The target is YhcF, a GntR-family DNA-binding transcriptional regulator from Bacteroidota.

Target sequence: MMHFENSSQAIYLQIVEYVCEQIIRGEWTEGEKIPSVRELGVALEVNPNTVMRSYEVLKNEQIIFDKRGIGNFVDLEGSERALRYLQKEFTSKALPQVFKTLYLLKMDLEDLKKPFDAFKKKYPTE

Starting nanobody, numbered sequentially along the chain: QVQLVESGGGLVQAGGSLRLSCAVSGRIPSSYGLGWFRQAPGKEREFVATIILAANIKLYADSVKGRFTISRDTAKNMVFLQMNSLKIEDTALYYCAVVRHQRLRRLRFVYQAEYWGQGTQVTVSS

The predicted pose of the binder on its target:
């Protein structure tokens, strides 16, 4: 392996991804109130300040919005924006790591086609 | 005291569906969850799913993601497990439980049952 270093992804970015996943999977729908910073912190066993930082990222990306005195809500276009966020993170951060690994293992991109086709058949789709 | 009464187990063909119910009495801290464990013959009890009372956060074992859905009726103090696309390896005694989770590194958790029901048998036939 290239290195033994753990992922550089901070926990607040992992929470951002978690929230985006809940939105794109329909667990949290557009216009719906989402958990408070305190509630999510308790549920995920994470410092509320870390959740707050995650919610600031989500607000800056316009995935969620704040109604003062009431709470945070999924933006009306939040599902689309959450998907775009996750796609950008994958292509800009995760995918280069995959390519580096393939290169080190002397694998070609075509070597992934059969495994990916097999992966798709295992998913309960269609 | 906390009481947990399961129902809804039975015999079902592979690929079929089944819905488990759990009636819950007593008070449970909001940082805890209500959920399900299962034990197949000759195996240790394993975590299946939980819904954490703070913010109703749903967490699933990898083996059941996409097939099982946990839900809660707070007015009736009931928890449900909808099991779809059942497989023979899902055959087990299913226990409703008060679930305590503890975060390891990142957003990964270990789960412990604090209280158990008597269990309800699910048998999946070919």
């Amino acid at each position: 392996m290239m290195h033994f270093e753990n992922s550089s992804q901070a926990i607040y970015l992992q929470i951002v991804e978690y929230v985006c996943e809940q939105i794109i999977r329909g667990e949290w729908t557009e216009g719906e109130k989402i958990p408070s910073v305190r509630e999510l912190g308790v549920a995920l066993e994470v410092n509320p300040n870390t959740v707050m930082r995650s919610y600031e990222v989500l607000k800056n990306e316009q995935i969620i919005f704040d109604k003062r005195g009431i709470g945070n809500f999924v933006d009306l276009e939040g599902s689309e924006r959450a998907l775009r966020y996750l796609q950008k993170e994958f292509t800009s951060k995760a995918l280069p790591q995959v390519f580096k690994t393939l290169y080190l293992l002397k694998m070609d991109l075509e070597d992934l086609k059969k495994p990916f086709d097999a992966f798709k058949k295992k998913y309960p789709t269609e | 005291q906390v009481q947990l009464v399961e129902s809804g187990g039975g015999l079902v063909q592979a690929g079929g569906s089944l819905r488990l119910s759990c009636a819950v009495s007593g008070r449970i801290p909001s940082s805890y969850g209500l959920g399900w464990f299962r034990q197949a013959p000759g195996k240790e009890r394993e975590f299946v799913a939980t819904i954490i009372l703070a913010a109703n956060i749903k967490l699933y074992a990898d083996s059941v993601k996409g097939r099982f859905t946990i839900s809660r009726d707070t007015a009736k103090n009931m928890v449900f497990l909808q099991m779809n696309s059942l497989k023979i390896e899902d055959t087990a005694l299913y226990y409703c439980a008060v679930v305590r989770h503890q975060r390891l590194r990142r957003l990964r958790f270990v789960y412990q049952a604090e209280y158990w029901g008597q269990g309800t048998q699910v048998t999946v036939s070919s």

Every structure and binding outcome here is a computer prediction, not a measurement.

## Candidate 1: R103->L

The edit R103->L is predicted to bind worse than the starting design. In the binder's CDR3 loop, R103 hydrogen-bonds to target E45 through both its backbone and its side chain, and rests against target V46. Leucine's side chain cannot hydrogen-bond, which may explain why the variant has no reliable bound structure.

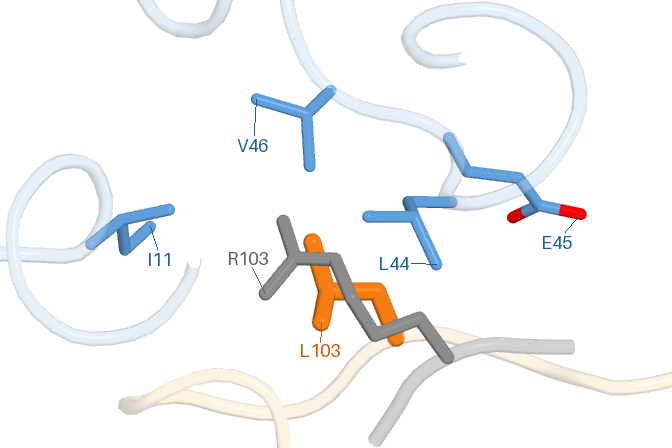
R103->L beside target I11, L44, E45 and V46, with the old side chain in gray, the new one in orange and target residues in blue. The close-ups each come from a single predicted structure, whose polar contacts are dashed; the discussion ignores those that don't recur across predictions.

## Candidate 2: I57->Q and R103->Y

Under I57->Q and R103->Y, predicted binding is far worse. I57, in CDR2, normally lies against target L40 and A43, a nonpolar surface that probably suits glutamine poorly. Tyrosine, meanwhile, replaces a flexible arginine with a stiff ring. The binder's placement becomes uncertain, and either edit could be responsible.

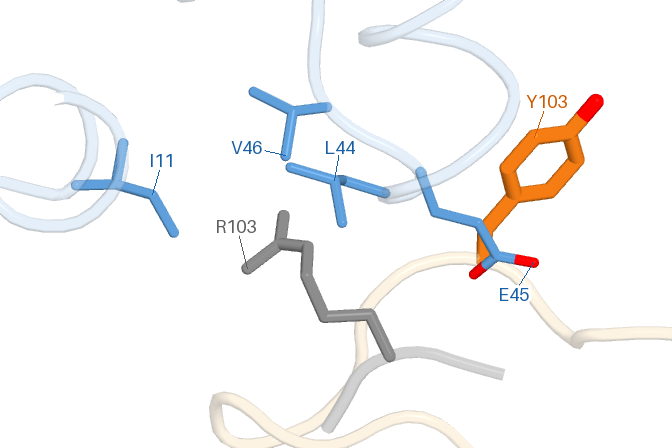
R103->Y laid onto the starting pose, near target I11, L44, E45 and V46.

## Candidate 3: R103->E

R103->E is expected to leave the binder far less able to bind. No convincing complex emerges, but the chemistry suggests a cause: a positive side chain beside target E45 becomes a negative one, inviting repulsion. The starting design remains the best so far.

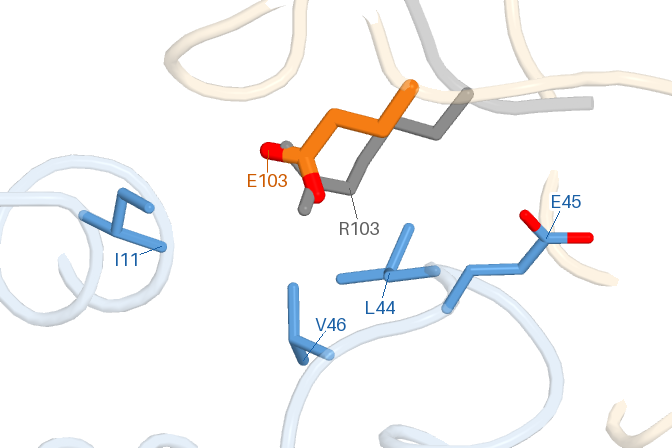
R103->E with target I11, L44, E45 and V46.

## Candidate 4: R105->P

The computed verdict on R105->P is beneficial, and the edit is carried forward. Neither residue holds a steady contact with the target from this CDR3 position. Elsewhere, binder I57 gains contact with target Y18, while binder R106 loses its packing against target Q14. Proline restricts the backbone and may favor a useful loop shape, though the contacts alone don't establish that.

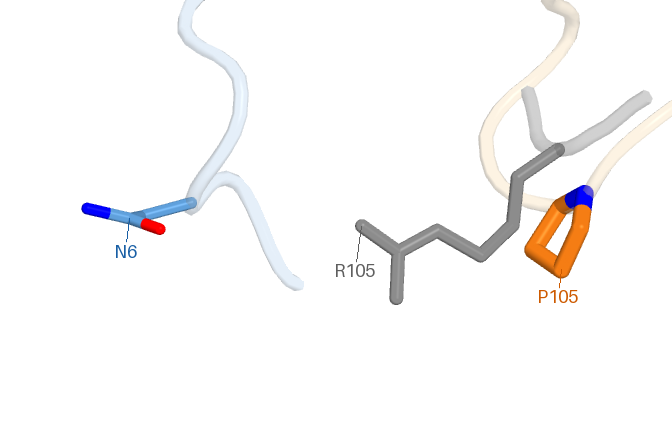
R105->P with target N6.

## Candidate 5: R106->A and L107->K

My read on the prediction for R106->A with L107->K: probably a large loss in affinity. In CDR3, R106 touches target S7, while L107 nestles among target I11, Q14, I15 and L44 and hydrogen-bonds to Q14 through its backbone. The variant cannot be placed with confidence. Putting a charge into that largely hydrophobic patch looks costly, but the alanine may contribute too.

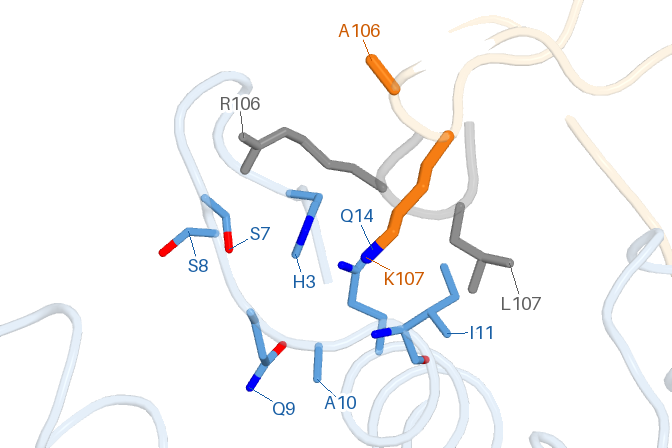
R106->A and L107->K laid onto the earlier pose, near target residues including S7, I11 and Q14.

## Candidate 6: A55->E and H101->D

With A55->E and H101->D in place, modelled binding is far weaker than for the best design so far. A55, in CDR2, sits against target P35 and E39. H101, in CDR3, hydrogen-bonds to the backbone of target A43 and touches target E45. Each edit brings an acid next to a target glutamate, so repulsion at either site could explain the lack of a dependable pose.

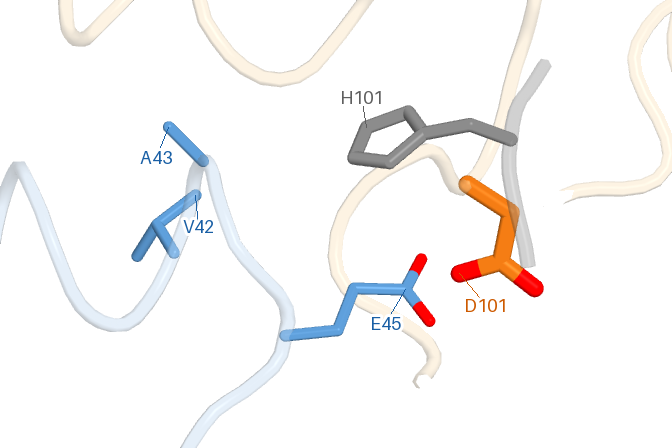
H101->D laid onto the earlier pose, beside target V42, A43 and E45.

## Candidate 7: A55->M

Against the best design so far, A55->M comes out far worse in the prediction. Alanine's methyl group fits against target P35 and E39, whereas methionine leaves the binding arrangement unresolved. Since methionine is uncharged, the likely trouble is a shortage of room.

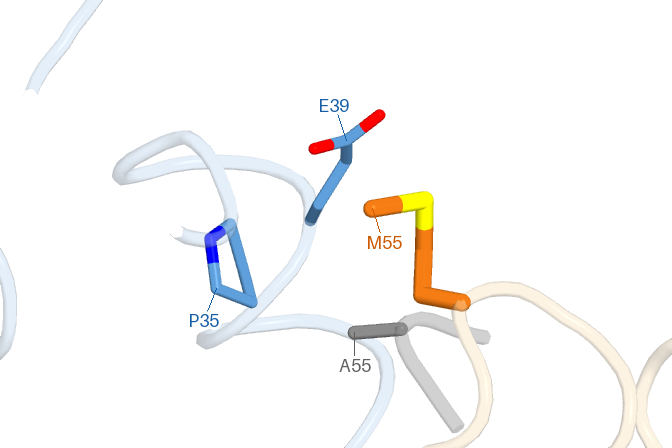
A55->M beside target P35 and E39.

## Candidate 8: A54->V and K58->R

Under A54->V and K58->R, predicted binding is better, and both CDR2 edits are kept. Where A54 reaches only target V42, valine also covers E39 and A43. R58 gives up lysine's salt bridge to target E27, leaning against that residue instead, and its backbone hydrogen-bonds to target Y18.

Nearby, binder I57 picks up target P35, and framework residue Y60 gains a hydrogen bond to target E27. Fuller packing plausibly helps, but this candidate cannot divide the credit between its edits.

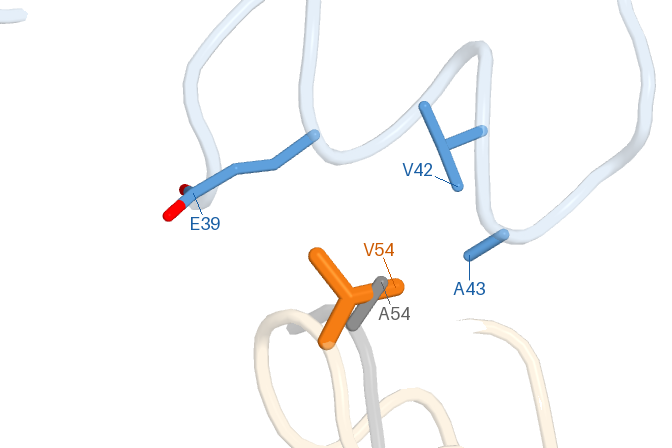
A54->V against target E39, V42 and A43.

## Candidate 9: I57->V

I57->V is expected to make the binder better able to hold the target, so it joins the design. Valine keeps isoleucine's contacts with target Y18, L40 and A43 and lets go of P35. A lost contact doesn't itself explain a gain; perhaps the smaller side chain settles more comfortably into this hydrophobic site.

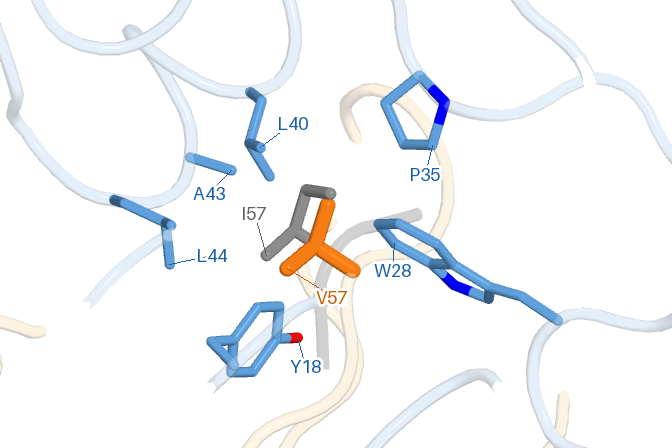
I57->V among target Y18, W28, P35, L40, A43 and L44.

## Candidate 10: V57->R

For V57->R, the computed verdict is strongly detrimental. Valine is tucked against target Y18, L40 and A43, and with arginine there is no trustworthy pose to inspect. A long, charged side chain is probably both too large and too polar for this spot.

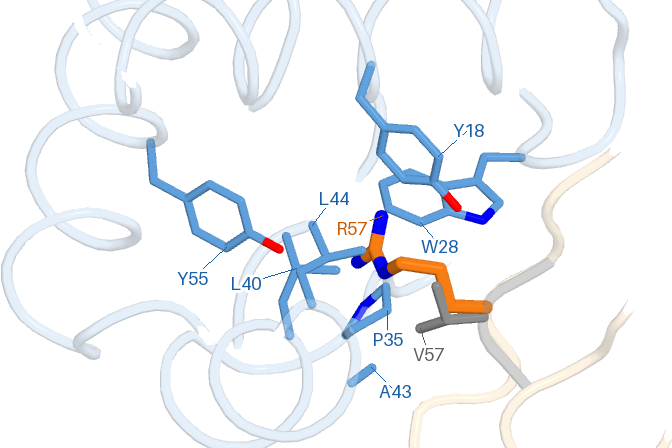
V57->R laid onto the earlier pose, among target residues including Y18, L40 and A43.

## Candidate 11: V57->I and R106->N

The prediction for V57->I with R106->N reads as probably no real difference in affinity, and neither edit is kept. Isoleucine regains target P35. R106 only grazes target E5, S7 and Q14, whereas asparagine lies against Q14 and hydrogen-bonds to it. Given valine's earlier advantage, the asparagine may be offsetting a cost from isoleucine.

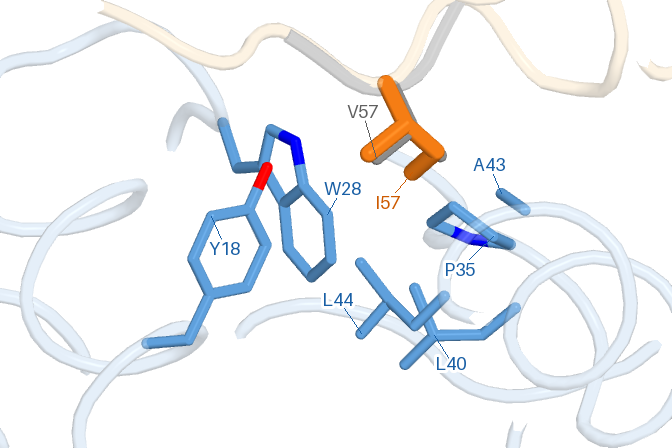
V57->I among target Y18, W28, P35, L40, A43 and L44.

## Candidate 12: R103->S

With R103->S in place, predicted binding is far weaker than for the best design so far. Serine still hydrogen-bonds to target E45, but arginine's side-chain bond to the E45 backbone disappears, along with its contact with target V46. Binder L107 also loses target I11. Polarity alone seems insufficient here, and arginine's reach and charge probably both matter.

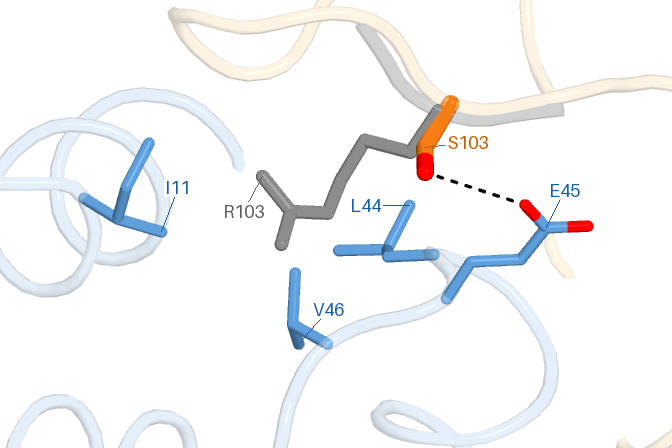
R103->S near target I11, L44, E45 and V46.

## Candidate 13: V54->A

Compared with the best design so far, V54->A is predicted to be far worse. Valine spans target E39, V42 and A43, while alanine hardly reaches V42. Because binder R58 stays in place, this reversal isolates position 54 and suggests that its extra hydrophobic bulk matters in its own right.

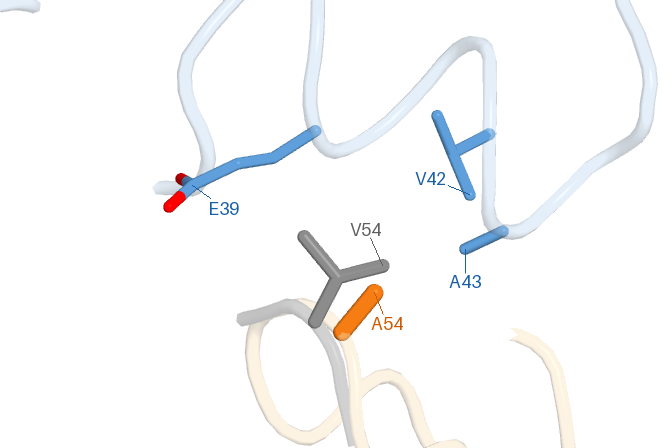
V54->A beside target E39, V42 and A43.

## Candidate 14: R58->K and Q102->R

Under R58->K and Q102->R, modelled binding is essentially unaffected, so the design stays as it is. Lysine restores the salt bridge to target E27 and retains the backbone hydrogen bond to target Y18. In CDR3, position 102 merely brushes target E45 with either residue. Unless the edits cancel out, either positive side chain appears to serve at 58.

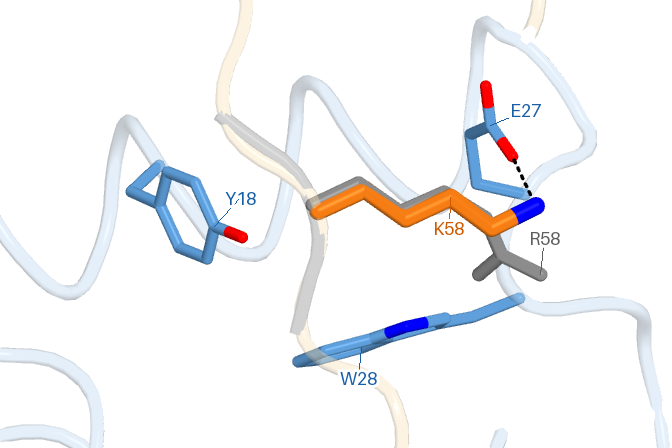
R58->K with target Y18, E27 and W28.

## Candidate 15: V54->I and R106->G

Together, V54->I and R106->G are expected to leave the binder better able to bind, and both are carried forward. Isoleucine brings more nonpolar surface to the same target residues, E39, V42 and A43. Glycine removes a loosely engaged side chain and only skims target N6, I11 and Q14. Contact with target I11 also passes from binder L107 to R103. The gain could come from fuller packing, a shift in CDR3, or both.

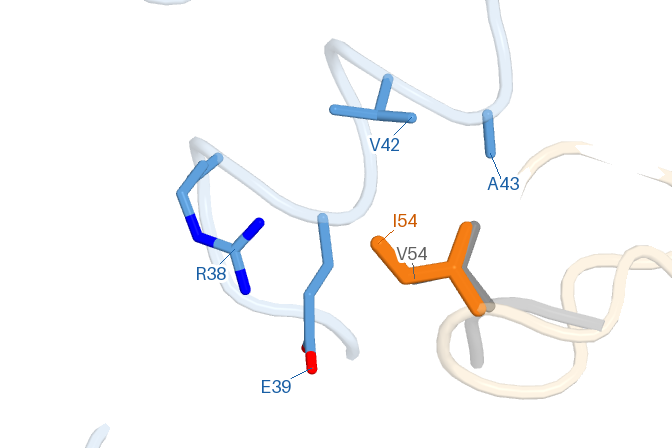
V54->I beside target R38, E39, V42 and A43.

## Candidate 16: R58->Q and G106->Y

The computed verdict on R58->Q with G106->Y is detrimental. Glutamine keeps arginine's contacts and adds hydrogen bonds to target Q22 and E27, but offers that glutamate no positive charge. Tyrosine makes only glancing contact with target S7, Q9, I11 and Q14, and binder R103 loses target I11. The missing charge or the added bulk may outweigh the new hydrogen bonds.

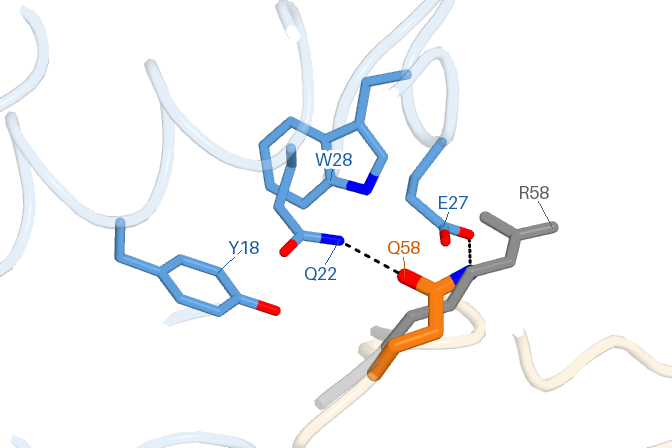
R58->Q with target Y18, Q22, E27 and W28.

## Candidate 17: R58->M and H101->R

My read on the prediction for R58->M with H101->R: probably a loss in affinity. Methionine preserves the contacts with target Y18 and E27, without the charge. R101 keeps histidine's hydrogen bond to the backbone of target A43, adding one to the V42 backbone and a salt bridge to E45. However, binder R103 loses its backbone hydrogen bond to target E45. Competition for E45 or the neutral residue at 58 could account for the decline.

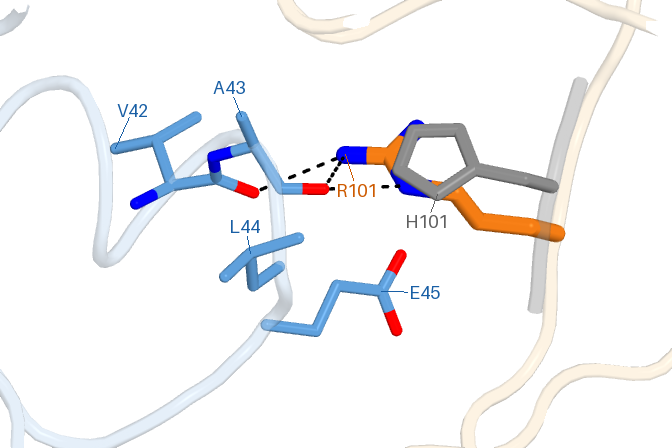
H101->R near target V42, A43, L44 and E45.

## Candidate 18: I54->R

With I54->R in place, predicted binding is far weaker than for the best design so far. Arginine retains target V42 but loses E39 and A43, and binder R103 slips off target I11. Although E39 offers an opposite charge, no salt bridge appears. This surface seems to prefer a compact hydrophobic partner.

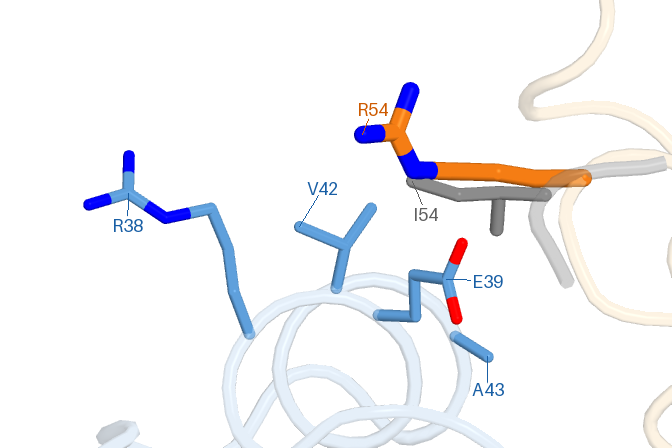
I54->R beside target R38, E39, V42 and A43.

## What the predictions favor

The overall best is candidate 15, which carries A54->I, I57->V, K58->R, R105->P and R106->G relative to the start. It is predicted to bind far better than the starting nanobody, with a confidently modelled interface.

Final sequence: QVQLVESGGGLVQAGGSLRLSCAVSGRIPSSYGLGWFRQAPGKEREFVATIILIANVRLYADSVKGRFTISRDTAKNMVFLQMNSLKIEDTALYYCAVVRHQRLPGLRFVYQAEYWGQGTQVTVSS

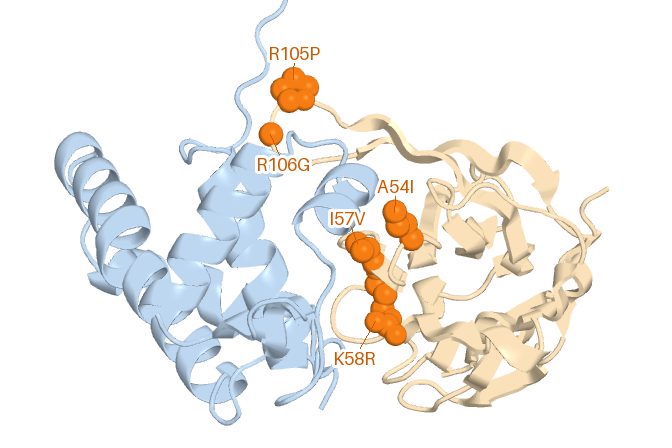
The final complex, with the target in pale blue, the binder in pale orange and the side chains that differ from the start as orange spheres.

In CDR2, the predictions favor nonpolar side chains sized to each site. That means isoleucine or valine at 54 over target E39, V42 and A43, a small alanine at 55 against target P35 and E39, and valine at 57 against target Y18, L40 and A43. A positive residue at 58 appears to suit target E27, though that position is only ever edited alongside another. Binder I52 and L59 extend the packing, while framework Y60 and F68 hydrogen-bond to target E27 and R25, respectively.

In CDR3, they favor arginine at 103, against target E45 and V46, over every replacement tried. Paired edits offer more tentative support for keeping H101 at the backbone of target A43 and a hydrophobic L107 against target Q14, I15 and L44, with binder F109 also touching L44. P105 and G106 make little direct contact, so any benefit they bring probably comes through loop shape.

The predictions argue against arginine at 54 or 57, shrinking 54 to alanine, enlarging 55, and placing acids beside target E39 or E45. Extra hydrogen bonds are no guarantee of improvement. What this target appears to reward is a close hydrophobic fit, with positive side chains held near its E27 and E45.